A lysine near the end of a helix was the most distinctive residue of this site, with loops from both antibody chains gathered around it in the starting model. The target was a putative helix-turn-helix protein from Microcoleaceae, possibly a single domain of it, and the binder was an antibody Fv. All structures and effects on binding here were computational estimates, with no experimental test.

Target sequence: MIEEENNQEVRRTTLSRQLREKAGLTREQLAAIIGDIAVSTLARWENNGVEPSMTRQQWHNFCRAVGVNFEDLPMVLSEKVLVA

Starting Fv: VH: QVQLVQSGAEVKKPGASVKVSCKASGYTFTDHQMHWVRQAPGQGLEWMGTINPEFGVKNYAQKFQGRVSMTRDTSTSTVYMELSSLRYEDTAVYYCARGLRKRSSGGLDLFVLALGYWGQGTLVTVSS VL: QSVLTQPASVSGSPGQSITISCTGTSSDIEDNDYISWYQQHPGKAPKLMIYEVSKRPSGVSSRFSGSKSGNTASLTISGLQAEDEADYYCFSFNVSTGSVFGGGTKLTVL

In silico complex, binder last:
Amino acid sequence: MIEEENNQEVRRTTLSRQLREKAGLTREQLAAIIGDIAVSTLARWENNGVEPSMTRQQWHNFCRAVGVNFEDLPMVLSEKVLVA
Amino acid sequence: QVQLVQSGAEVKKPGASVKVSCKASGYTFTDHQMHWVRQAPGQGLEWMGTINPEFGVKNYAQKFQGRVSMTRDTSTSTVYMELSSLRYEDTAVYYCARGLRKRSSGGLDLFVLALGYWGQGTLVTVSS
Amino acid sequence: QSVLTQPASVSGSPGQSITISCTGTSSDIEDNDYISWYQQHPGKAPKLMIYEVSKRPSGVSSRFSGSKSGNTASLTISGLQAEDEADYYCFSFNVSTGSVFGGGTKLTVL
């Protein structure tokens, strides 16, 4: 069990950031799809440890944009994680 | 079976435009991004841009900004790439390529930013 | 945005291991895990060999492996075989700064 020798090529970022990047979307593009949200709010979710908070419609739009089912998301999106 | 079938070869004059189609089948068209990549004869691969078919969101390589337009028709599961103001150096094989999805260790079915399935290519020749 | 730098050619004998390098900026390689490698035989469309630096898609031989260190990504092919003779391209996807292929490497199996 070699957890310390991490020459792993995948770095840790927030899951919210990884979901957006893997969808090939800029923050501006994702904000437009979510609707009624500032780009700076997305930046805070991704970089400043702020947990996303959205209306039901905004969550629906977010999940469609990043290609996931809402019910499959972990309860915390603001922690930096390794996504394999 | 995932298939990407592209339109046939084209011959164009300098200054004209070309529109290449890529018809997708064997999967849910709106679940995956589509990329366009070209390859001039004897040269390497060159990424042109991507389109998200569900929302029509596009990202183009800077080199092609102002000359490229990517569109889709969800009713026919077809993506289009149009390149305008053609020059001799635009002679190339043009490929569409689809991304992948893979299940993460956390159980999410995530997009993979990689070109997993490729069309057969469309030769566009620009000549006088 | 310039292409990622790859050697123009590499060669090896059957059974050997070879490594193809792909060097870019920090935003292309060091700070970006969306790196993939493609094999292309003459007259054919490219085939995905490695994604996200080191992962293999289904159906790709375990003889192919990927890694990165600093601003350099590497594709390693062990147990070299005649059918490995092809062109190889690295690719770095970055929605913010633009995505880019390497210039390509011709692998010759001697």

Binder residues are labelled HC (heavy chain) or LC (light chain) and numbered sequentially along each chain, without an antibody numbering scheme. Residues with neither label belong to the target.

## Candidate 1

HC Val57Trp with HC Phe111Gly came out far behind the starting design in the prediction. No reliable binding pose emerged. HC Val57, in CDR-H2, had rested against Leu25 and Gln29, while HC Phe111, in CDR-H3, had covered Lys22, Ala23, Val66 and Gly67. Tryptophan may have crowded the first spot and glycine may have left a hole at the second, but the two effects could not be separated.

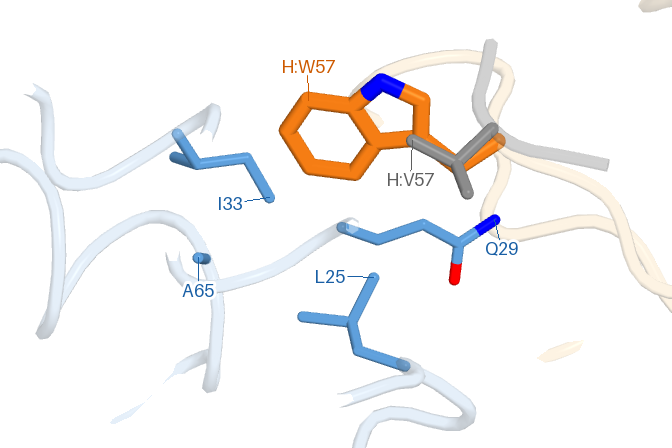
HC Val57Trp near target Leu25, Gln29, Ile33 and Ala65, with the old side chain gray, the new one orange and target residues blue. In every panel, a dashed line is a polar contact in that particular model; the text goes by what most predictions agree on, which may be fewer bonds.

## Candidate 2

HC Leu110Met and HC Leu113Asn were predicted to improve binding, and the pair became the running best. Both CDR-H3 leucines had packed against Lys22. HC Met110 kept that contact and also reached Leu19, plausibly because its longer, flexible chain could follow the helix surface. HC Asn113 traded packing for a hydrogen bond to the Lys22 backbone. Either change could have supplied the gain.

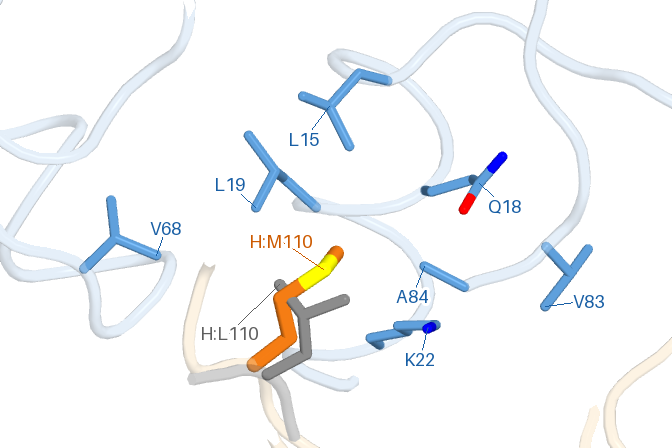
HC Leu110Met among target Leu15, Gln18, Leu19, Lys22 and Val68.

## Candidate 3

With HC Asn52Tyr and HC Lys102Glu, the modelled interface improved again, and both were carried forward. HC Asn52, in CDR-H2, had only grazed Ala23. The tyrosine packed against Leu25 and Ala65 and hydrogen-bonded to the backbone of Arg64 and Ala65, a natural job for a ring tipped with a hydroxyl. Position 102 in CDR-H3 made no lasting contact with either side chain. The tyrosine was therefore the likelier contributor, although the charge reversal could have helped indirectly.

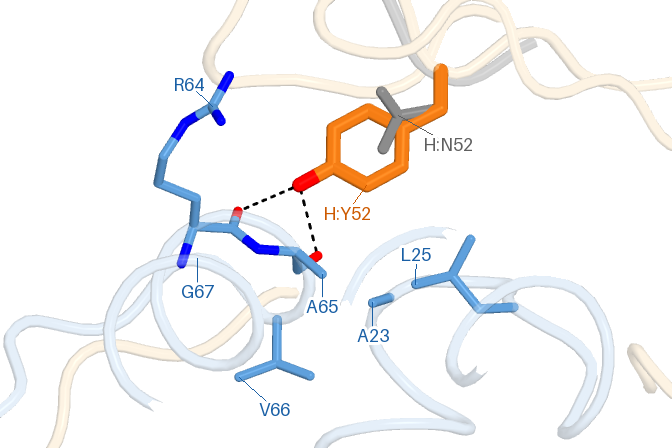
HC Asn52Tyr beside target Ala23, Leu25, Arg64 and Ala65.

## Candidate 4

HC Glu54Thr plus HC Arg101Gln was predicted to impair binding severely, leaving no trustworthy pose. In the running best, HC Glu54 of CDR-H2 formed a salt bridge with Arg64, and HC Arg101 of CDR-H3 hydrogen-bonded to the Gly67 backbone. Threonine has no charge to offer Arg64, and glutamine is shorter than arginine, so two polar anchors were probably lost at once.

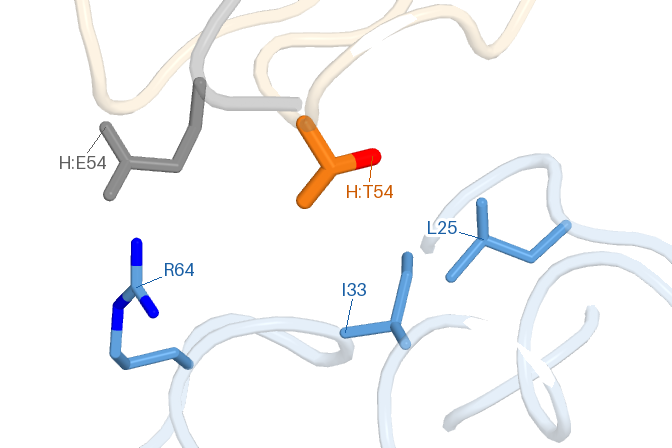
HC Glu54Thr, overlaid on the earlier design's pose, near target Leu25, Ile33 and Arg64.

## Candidate 5

HC Phe55Met and LC Asn32Glu left the prediction about level, so the running best stood. Methionine covered the same Ile33, Arg64 and Ala65 patch as phenylalanine, suggesting that this CDR-H2 position did not require a ring. In CDR-L1, the glutamate gave up a faint contact with Arg11. Elsewhere, LC Asp33 gained packing against Arg11, and HC Asn113 lost its hydrogen bond to Lys22.

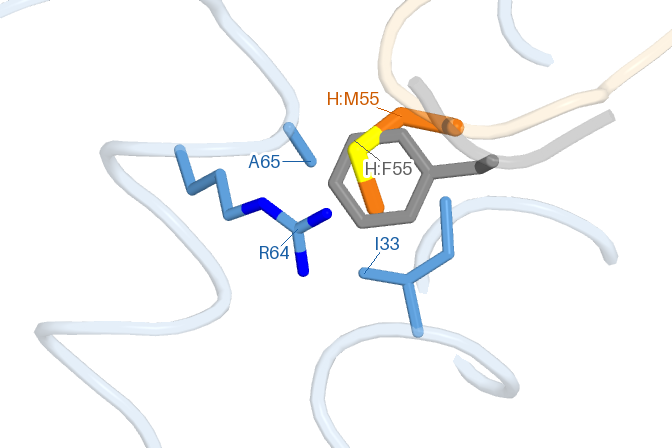
HC Phe55Met against target Ile33, Arg64 and Ala65.

## Candidate 6

Combining HC Asp31Ser with LC Glu30Arg made no real difference to predicted binding, and neither was kept. HC position 31, in CDR-H1, had no persistent target contact before or after. LC position 30, in CDR-L1, merely brushed Arg11 with either charge, which suggested that it lay too far out for its charge to matter much.

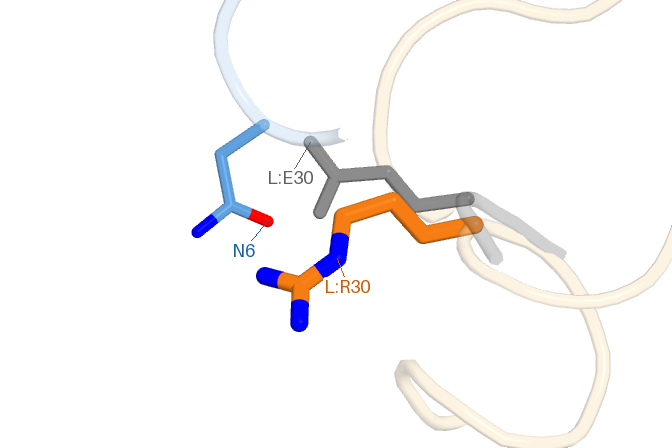
LC Glu30Arg with target Asn6 nearby.

## Candidate 7

HC Phe55Trp together with LC Glu30Trp came out behind in the prediction. HC Trp55 still packed against Ile33, Arg64 and Ala65, while LC Trp30 lost the marginal touch on Arg11. These contacts did little to explain the decline. The larger ring may have fitted less comfortably at HC position 55, but the exposed LC tryptophan could also have been responsible.

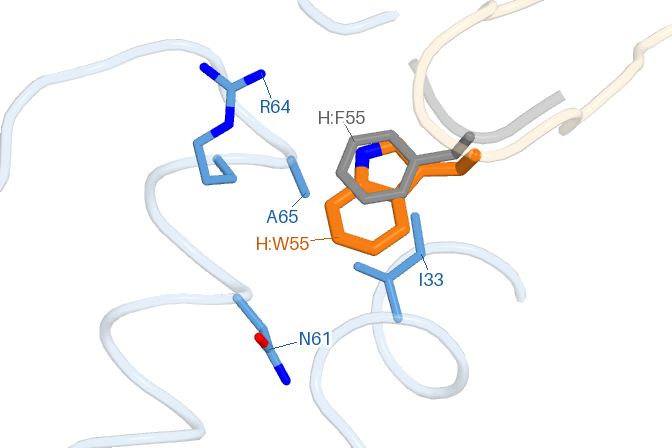
HC Phe55Trp beside target Ile33, Asn61, Arg64 and Ala65.

## Candidate 8

On introducing HC Tyr52Phe and HC Arg101Tyr, the modelled interface deteriorated. Without the hydroxyl, HC Phe52 lost the backbone hydrogen bonds to Arg64 and Ala65. It also lost Leu25 and packed against Ala65 alone. HC Tyr101 made no stable contact in place of arginine's bond to Gly67. Both mutations thus removed bonds to the same short stretch of target backbone, a plausible reason for the setback.

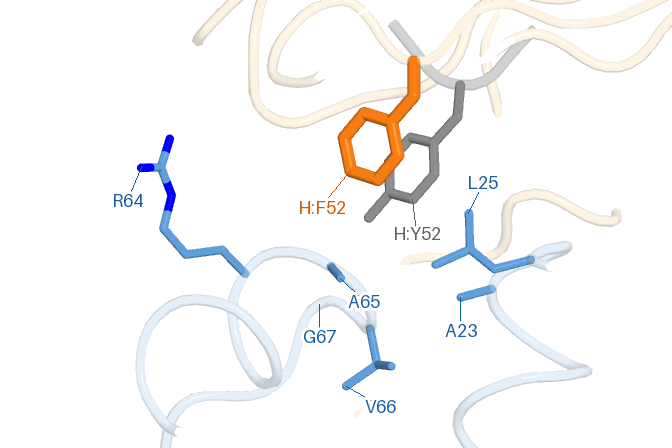
HC Tyr52Phe near target Leu25, Arg64, Ala65 and Gly67.

## Candidate 9

LC Tyr34Gln and LC Val95Ser roughly tied with the running best in the prediction and were not adopted. In CDR-L1, glutamine kept the packing on Lys22 but lost tyrosine's hydrogen bond and packing with Glu21. In CDR-L3, serine gave up Leu25 and Thr26, stayed against Gly24 and added a hydrogen bond to its backbone. LC Asp33 also picked up Ala84. The gains may have offset the losses, or these contacts may have mattered little.

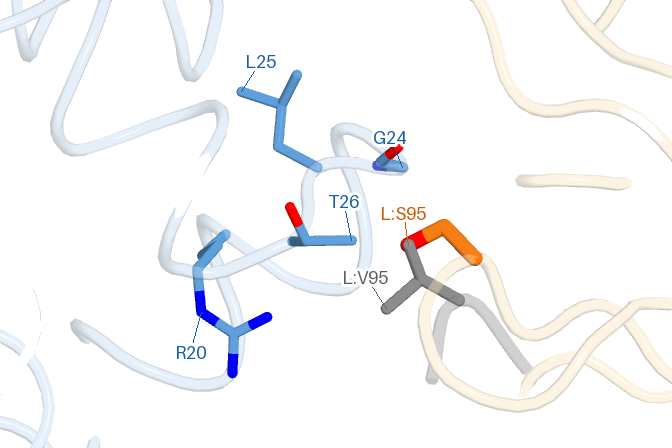
LC Val95Ser beside target Arg20, Gly24, Leu25 and Thr26.

## Candidate 10

A large drop in predicted binding followed HC Phe55Pro and HC Arg101His. Proline retained only Ile33 from the phenylalanine's patch, and histidine scarcely reached Gly67, where arginine had made a hydrogen bond. The unchanged HC Tyr52 also lost its packing on Leu25 and Ala65 and its bond to Arg64. Proline's constrained backbone may have distorted CDR-H2, although the histidine could have shared the blame.

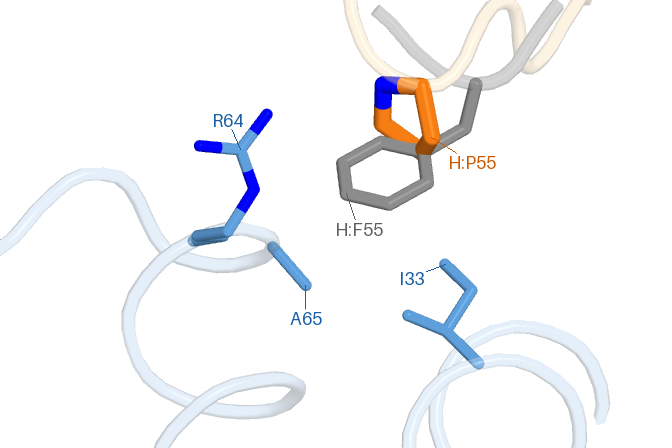
HC Phe55Pro near target Ile33, Arg64 and Ala65.

## Candidate 11

HC Lys58Arg with HC Leu108Phe was predicted to bind about as well as the running best, which stayed in place. Position 58 in CDR-H2 bonded to Gln29 through its own backbone, so a side-chain swap could preserve that link. In CDR-H3, HC Phe108 kept Leu15 and Val68 and exchanged Asp72 and Leu73 for Pro74. This largely hydrophobic patch seemed to accept either shape.

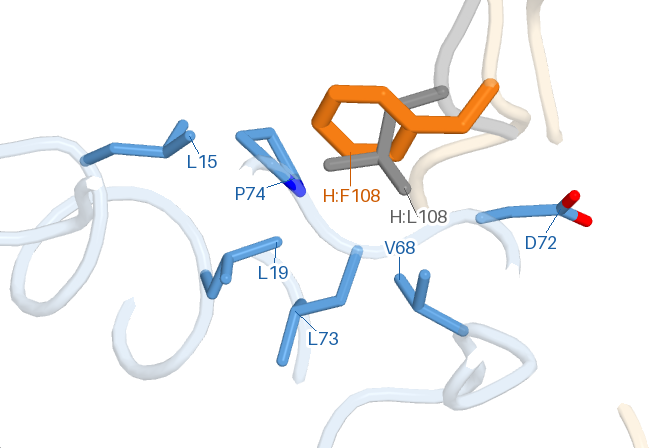
HC Leu108Phe among target Leu15, Val68, Asp72, Leu73 and Pro74.

## Candidate 12

HC Phe111Ala and LC Val95Gly fell far behind in the prediction, with no dependable pose. Alanine could hardly replace a ring spanning Lys22, Ala23, Val66 and Gly67, and glycine removed the side chain that had lain along Gly24, Leu25 and Thr26. Since serine had been tolerated at LC position 95, suspicion fell more on HC position 111, though neither mutation was tested alone.

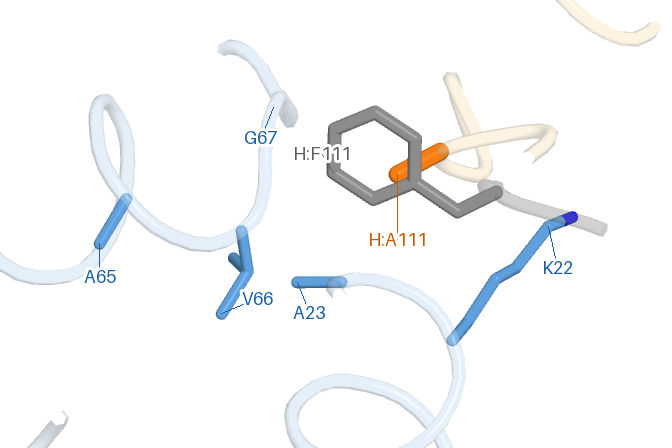
HC Phe111Ala near target Lys22, Ala23, Val66 and Gly67.

## Candidate 13

For HC Phe111Leu and LC Asp31Ser, predicted binding was essentially unchanged, and the running best was retained. Leucine kept only Ala23 of the phenylalanine's partners, and the CDR-L1 serine lost a backbone hydrogen bond with Arg11. The lost contacts made this result surprising. Set beside the glycine and alanine variants, it suggested that HC position 111 needed hydrophobic bulk more than an aromatic ring.

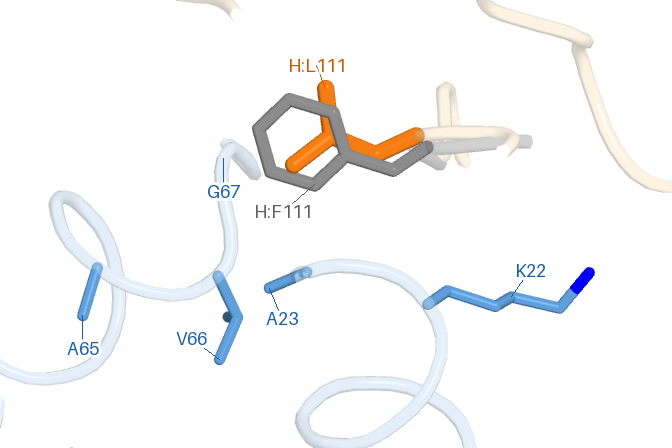
HC Phe111Leu near target Lys22, Ala23, Val66 and Gly67.

## Candidate 14

LC Asp31Asn plus LC Phe93Tyr came out neither ahead nor behind in the prediction and was set aside. Asparagine preserved the backbone hydrogen bond with Arg11, and LC Asp33 gained packing there. In CDR-L3, tyrosine lay against Gly24 just as phenylalanine had, and its hydroxyl found no target partner.

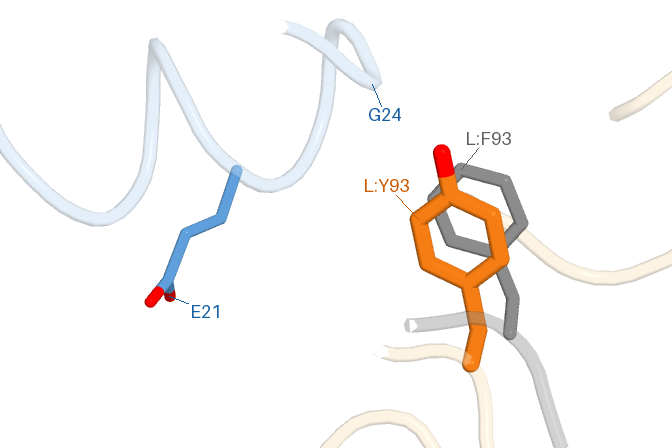
LC Phe93Tyr beside target Glu21 and Gly24.

## Candidate 15

The modelled interface held steady with HC Asp109Met and LC Asp31Glu, and neither was carried forward. HC position 109, in CDR-H3, only skimmed Gly67 and Val68 whether charged or hydrophobic. LC Glu31 kept the backbone bond with Arg11, while LC Val95 added packing on Glu21. Neither mutated side chain appeared to bear much of the load.

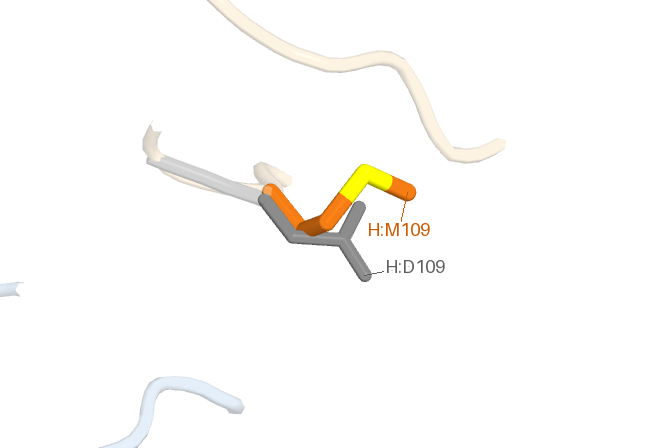
HC Asp109Met, with no target residue close enough to be drawn.

## Candidate 16

HC Asn113Lys and LC Glu52Tyr were predicted to impair binding sharply, and no convincing pose remained. Both original residues had engaged Lys22: HC Asn113 at its backbone, and LC Glu52, in CDR-L2, through a salt bridge. The mutations removed that negative charge and placed a positive one nearby, probably making the binder inhospitable to the target's lysine.

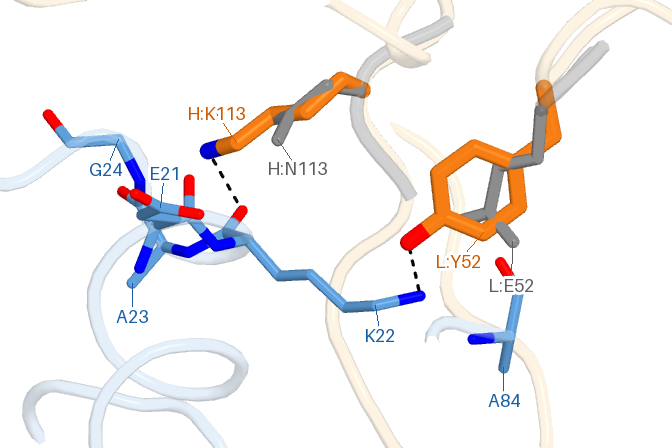
HC Asn113Lys and LC Glu52Tyr around target Glu21, Lys22 and Ala23.

## Candidate 17

HC Gly56Asn with HC Asn113Gln came out ahead in the prediction and became the running best. Position 56 in CDR-H2 had no sustained target contact either way, and HC Gln113 made the same kind of bond to the Lys22 backbone as asparagine. The contacts therefore did not explain the gain. Better hydrogen-bond geometry or a subtle change in loop shape were both possible.

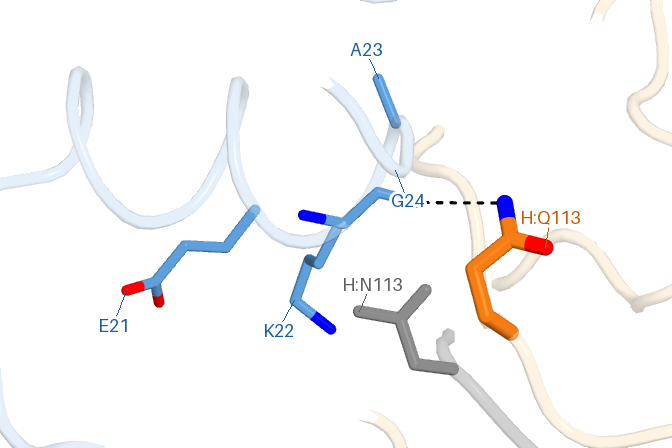
HC Asn113Gln beside target Glu21, Lys22, Ala23 and Gly24.

## What the predictions favored

Candidate 17 was the best design overall, with a confidently modelled interface and predicted binding far ahead of the start. It carried HC Asn52Tyr, Gly56Asn, Lys102Glu, Leu110Met and Leu113Gln, with the LC unchanged.

Final Fv: VH: QVQLVQSGAEVKKPGASVKVSCKASGYTFTDHQMHWVRQAPGQGLEWMGTIYPEFNVKNYAQKFQGRVSMTRDTSTSTVYMELSSLRYEDTAVYYCARGLRERSSGGLDMFVQALGYWGQGTLVTVSS VL: QSVLTQPASVSGSPGQSITISCTGTSSDIEDNDYISWYQQHPGKAPKLMIYEVSKRPSGVSSRFSGSKSGNTASLTISGLQAEDEADYYCFSFNVSTGSVFGGGTKLTVL

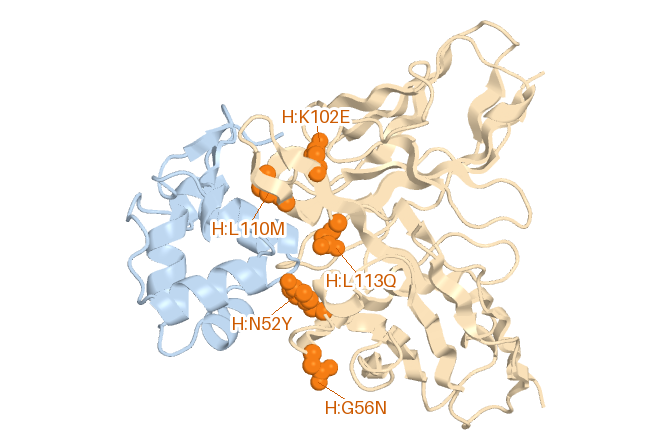
The final complex, with the target pale blue, the binder pale orange and side chains that differ from the start as orange spheres.

Because mutations came in pairs, preferences at single positions remained inferences. Around Lys22, the predictions favored an acid at LC 52 for the salt bridge, a neutral amide at HC 113 for the backbone, and methionine at HC 110 extending to Leu19. Along Arg64 to Gly67, they favored tyrosine at HC 52 and arginine at HC 101 as backbone hydrogen-bond partners, with glutamate at HC 54 facing Arg64.

Hydrophobic packing allowed more choice: phenylalanine or leucine at HC 111 and HC 108, and phenylalanine or methionine at HC 55. CDR-L1 and the peripheral HC positions 31 and 109 accepted several substitutions without predicted benefit.

The changes to avoid were those found in the designs predicted to be weaker: glycine or alanine at HC 111, proline or tryptophan at HC 55, tryptophan at HC 57, loss of the HC Tyr52 hydroxyl or of HC Arg101, removal of either salt-bridging glutamate, and added positive charge beside Lys22.